Q: The target is PTS sugar transporter subunit IIA from Vibrionaceae: MVIQISGGRVIATMHEVMVKLQENRATLQAQVDDISILAAAKMLVVSGGSINWSISLETDENVQALSDATGIAAKE

The starting antibody Fv is: VH: EVQLVQSGAEVKKPGESLKISCKGSGYTFTAYKMAWVRQMPGKGLEWMGMINAKELISKYSPSFQGQVTISADKSITTAYLQWSSLKASDTAMYYCARLSSSLGKAMDYWGQGTLVTVSS VL: DIVMTQTPLSSPVTLGQPASISCRSSQSLQFYGPTIYLSWLQQRPGQPPRLLIYKLSNRASGVPDRFSGSGAGTDFTLKISRVEAEDVGVYYCMQYDFYPVTFGGGTKVEIK

Computed backbone of the complex, before any changes:
Amino acid sequence: MVIQISGGRVIATMHEVMVKLQENRATLQAQVDDISILAAAKMLVVSGGSINWSISLETDENVQALSDATGIAAKE
Amino acid sequence: EVQLVQSGAEVKKPGESLKISCKGSGYTFTAYKMAWVRQMPGKGLEWMGMINAKELISKYSPSFQGQVTISADKSITTAYLQWSSLKASDTAMYYCARLSSSLGKAMDYWGQGTLVTVSS
Amino acid sequence: DIVMTQTPLSSPVTLGQPASISCRSSQSLQFYGPTIYLSWLQQRPGQPPRLLIYKLSNRASGVPDRFSGSGAGTDFTLKISRVEAEDVGVYYCMQYDFYPVTFGGGTKVEIK
Repeated sequence: MVIQISGGRVIATMHEVMVKLQENRATLQAQVDDISILAAAKMLVVSGGSINWSISLETDENVQALSDATGIAAKE
Repeated sequence: EVQLVQSGAEVKKPGESLKISCKGSGYTFTAYKMAWVRQMPGKGLEWMGMINAKELISKYSPSFQGQVTISADKSITTAYLQWSSLKASDTAMYYCARLSSSLGKAMDYWGQGTLVTVSS
Repeated sequence: DIVMTQTPLSSPVTLGQPASISCRSSQSLQFYGPTIYLSWLQQRPGQPPRLLIYKLSNRASGVPDRFSGSGAGTDFTLKISRVEAEDVGVYYCMQYDFYPVTFGGGTKVEIK
């Protein structure tokens, strides 16, 4: 699954999520077990790995698409 | 030793409610997800959905969304599958299975199954 | 949803002879990495399913080495090098790369 966001894209399966930020040429990666999807805030949040990070998903459509691709239910 | 022990067989009538259980032991319950799988008589396997045992958030297959409720109680390491109003078409064997995507294994341990018979 | 198509539906096999079971996915399971999240399950008569093979080719604990999995892209194979009496049952392929998890329709292995 490829999800477009401002300045990059989110690539997701049931096992991992990768965020590619085009202008900075940065790649963030996480195992699905380390992610949370916040519906109200429209945020992908990663904790439990070596680095904690978060990024805006921007829209409810992107929240739903990420939830569907990973099998992780969004929480409030 | 990892074990998933399910509640016993059920005989029900259409319109009745039912809640069946799956108790996990021998592992850290909150480190895994628990899936429910339906097998209708003489048929194959169908994914119903799963619950994240840490956050207690359920995700359903589109085919089962709104048809069942998946829940869990961390304090007794038990997952549940629940119907508010059974139909004859709900007659099937129901399995729980542990999902360990972080280890690259999915459904590495299965419950023994709970036979649900719904007849008028 | 990814459709998993198994062939044959039934595989009668002489004891000691090989069996081969095919599984085809409706889209590639090699999405963003080398790992293929495809499993094979065995269901003996009257028993729950049991994990045989995970991540395409890795045998689960206690699974004899006569079972092997292989494949790429959309085409996957379970082989039993020498079928034994205890291998009678139904075999399912399962993908767990894309949600929801989906199963093949099953292949019945029986002794003729």

A: Every structure and every effect on binding here is a computed prediction, not a measurement.

Q: Numbering each chain sequentially, with H: for heavy, L: for light and target residues unprefixed, does H:K33R/H:S102I undermine what the starting design does well?

A: Yes, it is predicted to undermine it. In CDR-H1, H:Lys33 forms a salt bridge with the target's Asp33, which H:Ser102 in CDR-H3 only grazes. The mutant cannot be placed on the target reliably, so its contacts are unknown and neither mutation can take the blame alone. The starting design remains the incumbent.

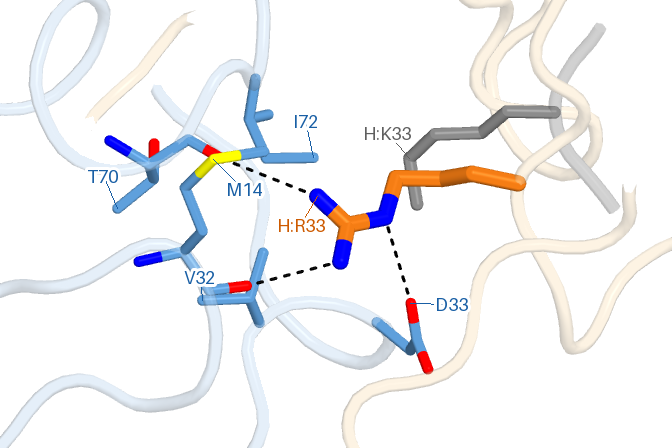
H:K33R near Met14, Val32, Asp33 and Ile72, with the old side chain gray, the new one orange and target residues blue. These views use one predicted model apiece and draw its polar contacts as dashes; the text counts only contacts that most of the models share.

Q: Is L:D97S, in CDR-L3, an upgrade?

A: No, the prediction is more of a sidegrade, and the incumbent stays. Aspartate and serine make the same backbone-to-backbone hydrogen bond with Met14, which may be why another short side chain serves. Elsewhere, salt bridges to Asp68 and Lys75 disappear, while H:Lys59 finds the Asp68 backbone and L:Tyr99 meets Ala69.

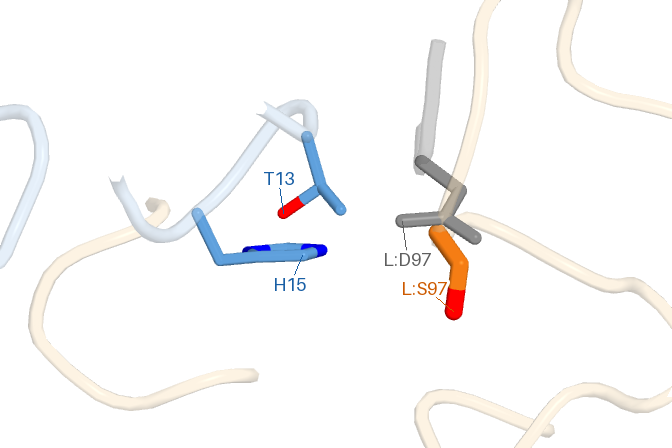
L:D97S beside the target's Thr13 and His15.

Q: How would H:S101Q/H:S102R, in CDR-H3, change engagement with the target?

A: It leaves predicted engagement about unchanged, so neither mutation is kept. H:Ser101 hydrogen-bonds to Asp33, whereas H:Gln101 bonds to the Met14 backbone and, through its own backbone, to His15. H:Arg102 gains a salt bridge with Asp34, but H:Lys59 loses its bridge with Asp68. The gains and losses may simply cancel.

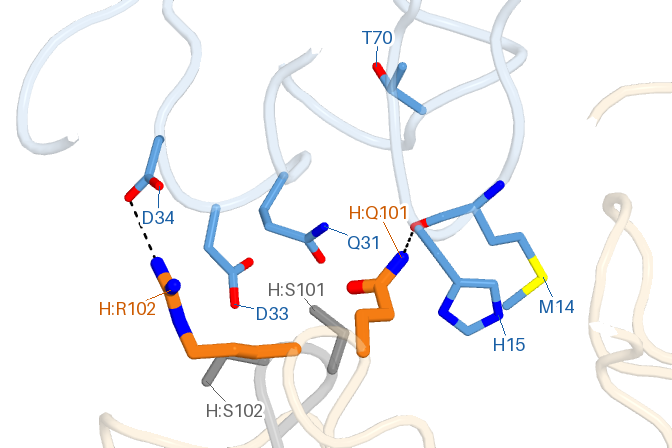
H:S101Q/H:S102R with the target's Met14, His15, Asp33 and Asp34.

Q: Does L:Y32L, in CDR-L1, reduce binding?

A: No, it increases predicted binding, and this mutant becomes the incumbent. L:Tyr32 rests against Ile11 alone, while leucine reaches Ile11, Thr13, Glu16 and Met18. These lie in and on either side of the target loop running from Thr13 to His15. A compact, branched hydrophobic side chain probably fits that surface better than a flat ring.

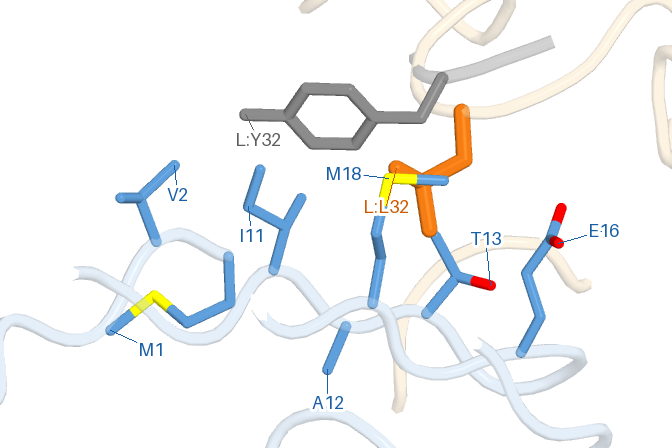
L:Y32L among the target's Ile11, Thr13, Glu16 and Met18.

Q: Is binding lost with H:I57F, in CDR-H2?

A: No, the model has it gaining, and the mutation is carried forward. Isoleucine touches Ala73 and Lys75, while phenylalanine lies against Gly71 and Ala73. Further off, L:Tyr96 picks up Met14 and L:Tyr99 picks up Thr70, though H:Glu55 loses its salt bridge with Lys75. The benefit may come from this wider resettling more than from the ring itself.

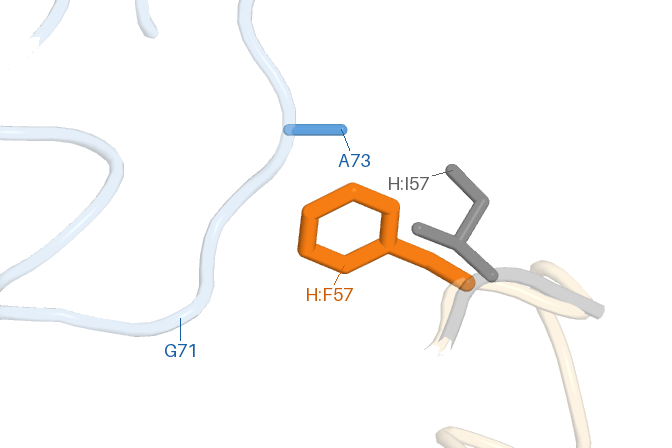
H:I57F by the target's Gly71 and Ala73, with the old binder laid onto the new pose.

Q: Does L:Y96N/L:F98R, in CDR-L3, undermine what the incumbent does well?

A: No, it builds on it by a large predicted margin, giving a new incumbent. L:Asn96 keeps the tyrosine's contact with Met14 and its backbone hydrogen bond to His15, but no longer packs against His15. L:Arg98 lies on Thr13 as phenylalanine does. The main change is in CDR-H3, where H:Lys105 now presses against Met14 and His15 and hydrogen-bonds to the Met14 backbone. The smaller asparagine might make room for it, but the mutations arrive together and neither can be credited alone.

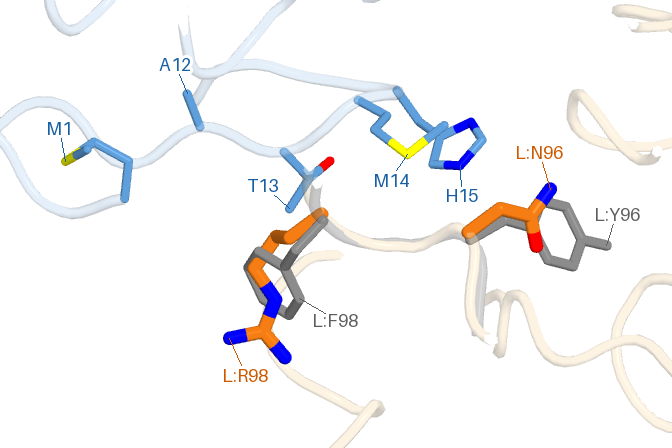
L:Y96N/L:F98R around the target's Thr13, Met14 and His15.

Q: Is L:F31Y, in CDR-L1, an upgrade?

A: No, it is modelled as a sidegrade, and L:Phe31 stays. Both rings cover Ile11 and Thr13, and tyrosine adds a hydrogen bond to the Met1 backbone. A bond to a chain end, which is often mobile and well hydrated, may be worth little.

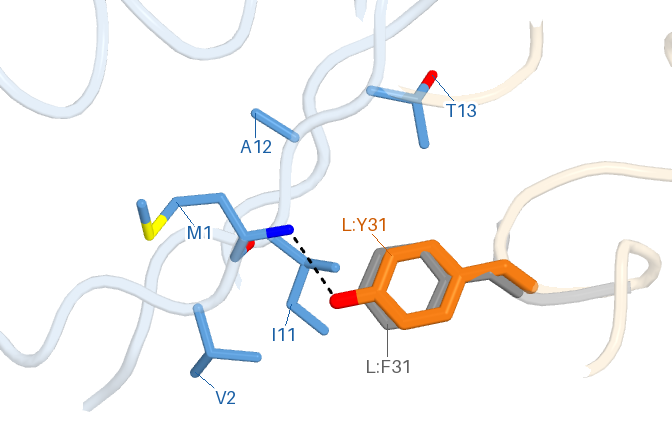
L:F31Y with the target's Met1, Ile11 and Thr13.

Q: How would L:Y99Q, in CDR-L3, change engagement?

A: It weakens predicted engagement sharply and is dropped. L:Tyr99 spans two parts of the target, Met14 in the loop and Thr70 at the end of a helix. Glutamine holds only Met14, and H:Lys105 also stops packing against that methionine. A broad ring seems able to join these surfaces where a slim polar side chain cannot.

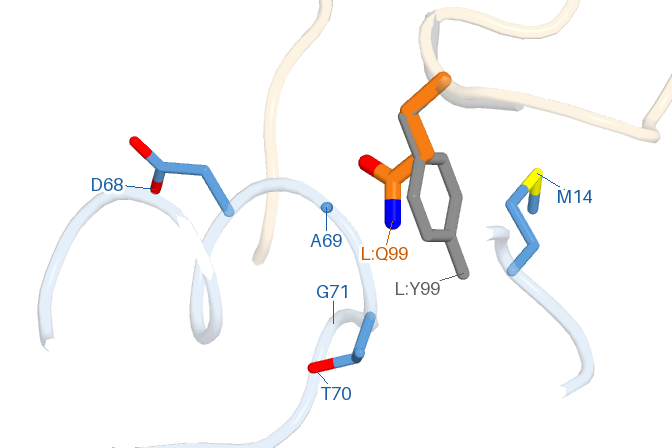
L:Y99Q near the target's Met14, Asp68 and Thr70.

Q: Does L:Y37L, in CDR-L1, reduce binding?

A: Yes, it greatly reduces computed binding, so L:Tyr37 stays. Either side chain touches His15, but in the mutant H:Lys105 loses its whole hold on Met14 and His15. New CDR-H2 contacts with Gly71, Ile72 and Ala73 do not compensate. The tyrosine may help seat the target loop where the lysine can reach it.

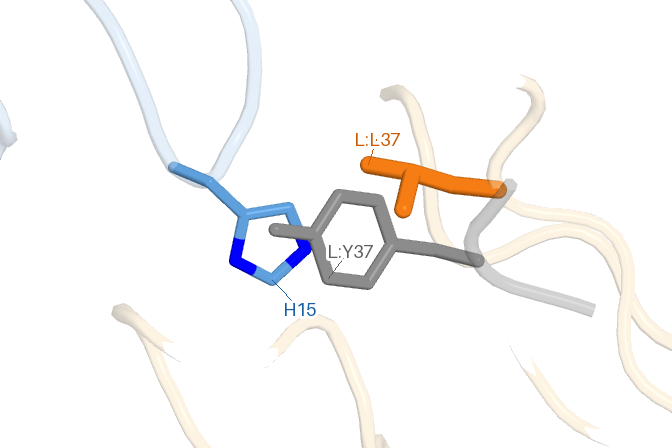
L:Y37L next to the target's His15.

Q: Is binding lost with H:F57T?

A: No, it is predicted to be preserved, though the incumbent keeps H:Phe57. Threonine touches Ala73 just as phenylalanine now does. A ring therefore appears unnecessary at this CDR-H2 position in the present design, and that contact does not explain phenylalanine's earlier advantage over isoleucine.

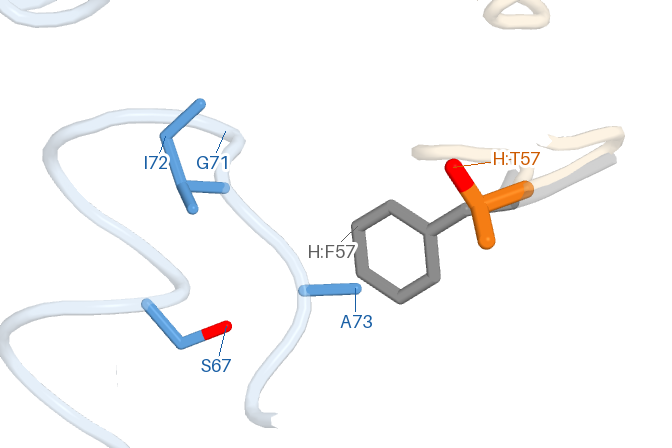
H:F57T alongside the target's Gly71, Ile72 and Ala73.

Q: Does L:D97Q undermine the incumbent's strengths?

A: Yes, in the prediction it does, and it is set aside. The backbone hydrogen bond with Met14 survives, but glutamine now leans on Thr13 while L:Arg98 loses its contact there. Since serine is tolerated in the starting design, the likelier problem is a longer side chain displacing its neighbour, rather than the missing charge.

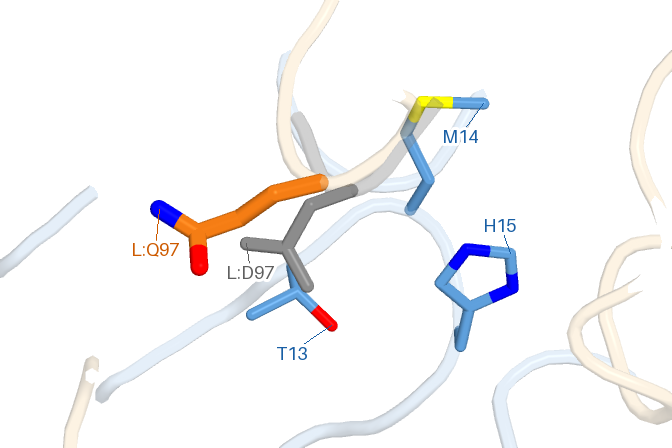
L:D97Q with the target's Thr13, Met14 and His15.

Q: Is L:R98V, next along CDR-L3, an upgrade?

A: No, it is a predicted downgrade, so L:Arg98 remains. Both residues sit against Thr13, and the contacts do not explain the difference. Arginine's reach or charge may matter, but beating valine does not show that it beats the original phenylalanine.

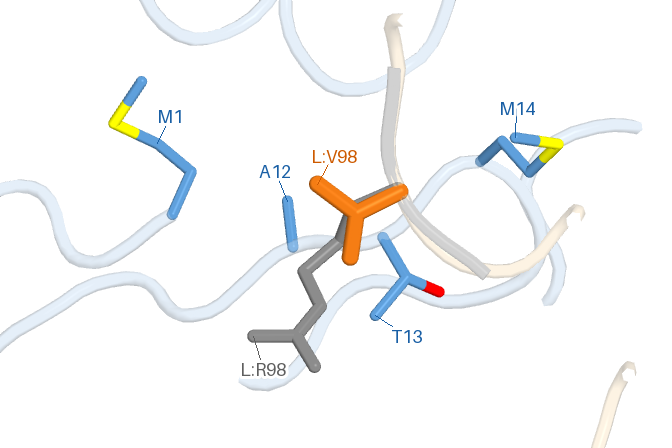
L:R98V near the target's Met1, Ala12, Thr13 and Met14.

Q: How would H:K59H, in CDR-H2, change engagement?

A: Modelled engagement stays about level, and the incumbent stands. Histidine keeps the lysine's hydrogen bond to the backbone of Asp68, in the target helix, and adds some packing against that residue. Either hydrogen-bond donor appears adequate here.

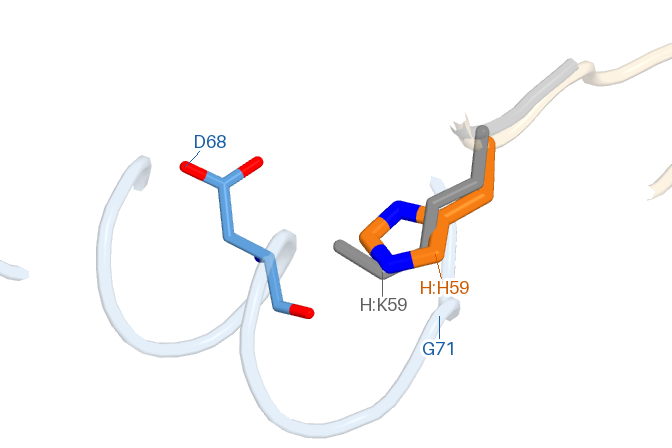
H:K59H beside the target's Asp68 and Gly71.

Q: Does L:G33R, in CDR-L1, reduce binding?

A: Yes, it is expected to reduce it, and L:Gly33 is retained. Glycine only brushes Glu16, whereas arginine packs against it and forms a salt bridge, so the contacts alone would suggest a gain. Perhaps the binder's loop needs glycine's backbone freedom, or pulling water off the two charges costs more than their pairing returns.

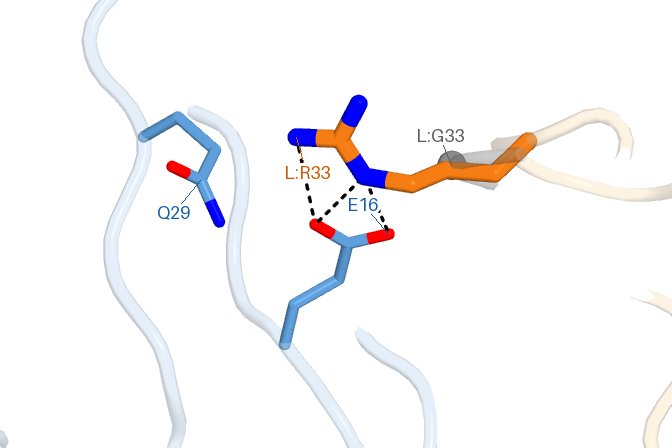
L:G33R with the target's Glu16 and Gln29.

Q: Is binding lost with L:Y99R?

A: Yes, predicted binding declines steeply, and the incumbent holds. Where tyrosine lies against Met14 and Thr70, arginine only skims Met14 and Asp68. As with glutamine, H:Lys105 loses its packing against Met14, and a salt bridge from H:Lys59 to Asp68 fails to make up the loss. Both mutants suggest that a flexible polar side chain cannot stand in for this ring.

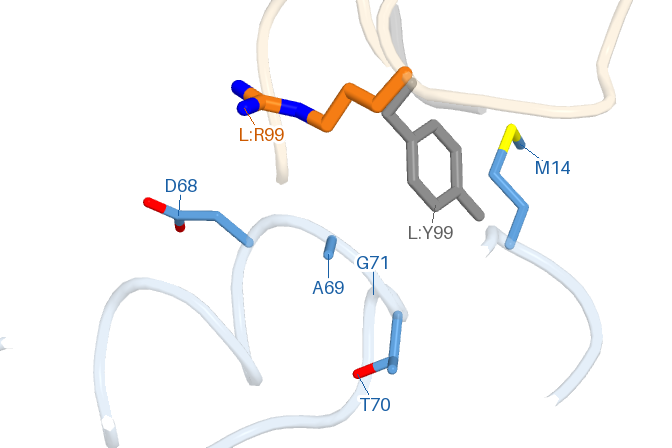
L:Y99R near the target's Met14, Asp68 and Thr70.

Q: Which design ranks highest overall?

A: The one carrying H:I57F/L:Y32L/L:Y96N/L:F98R, which is predicted to bind far better than the start and has a confidently modelled interface: VH: EVQLVQSGAEVKKPGESLKISCKGSGYTFTAYKMAWVRQMPGKGLEWMGMINAKELFSKYSPSFQGQVTISADKSITTAYLQWSSLKASDTAMYYCARLSSSLGKAMDYWGQGTLVTVSS VL: DIVMTQTPLSSPVTLGQPASISCRSSQSLQFLGPTIYLSWLQQRPGQPPRLLIYKLSNRASGVPDRFSGSGAGTDFTLKISRVEAEDVGVYYCMQNDRYPVTFGGGTKVEIK

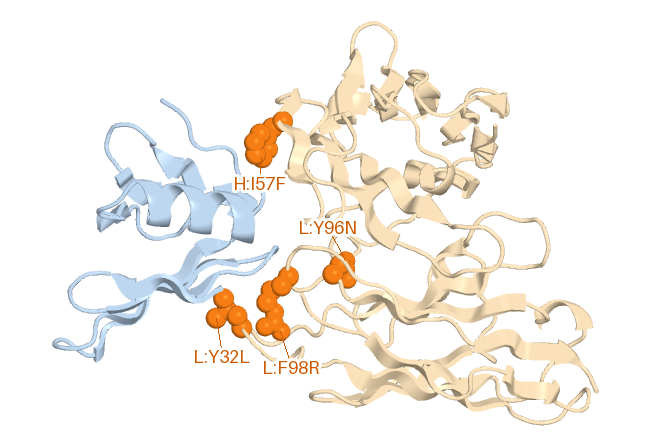
The whole final complex, with the target pale blue, the binder pale orange and side chains that differ from the start as orange spheres.

Q: What does this target want from a binder?

A: The predictions favor enclosing its Thr13 to His15 loop. L:Asn96, L:Tyr99, L:Val101 and H:Lys105 surround Met14, L:Tyr37 and H:Lys105 meet His15, and hydrogen bonds involving backbone atoms tie the loop to L:Asn96, L:Asp97 and H:Lys105. Beside it, L:Phe31 and L:Leu32 cover Ile11 and Thr13, with the leucine extending to Ala12, Glu16 and Met18.

The preferred side chains are tyrosine at L:37 and L:99, leucine at L:32, either ring tried at L:31, glycine at L:33, a short residue at L:97, and asparagine at L:96 paired with arginine at L:98. The CDR-H2 contacts with Ala73 and Asp68 look more tolerant, accepting phenylalanine or threonine at H:57 and lysine or histidine at H:59.

The predictions argue most strongly against giving up either of those two tyrosine rings. They also disfavor glutamine at L:97, valine at L:98, arginine at L:33 and the H:K33R/H:S102I pair. A close fit around Met14 and His15 appears to count for more than an extra salt bridge nearby.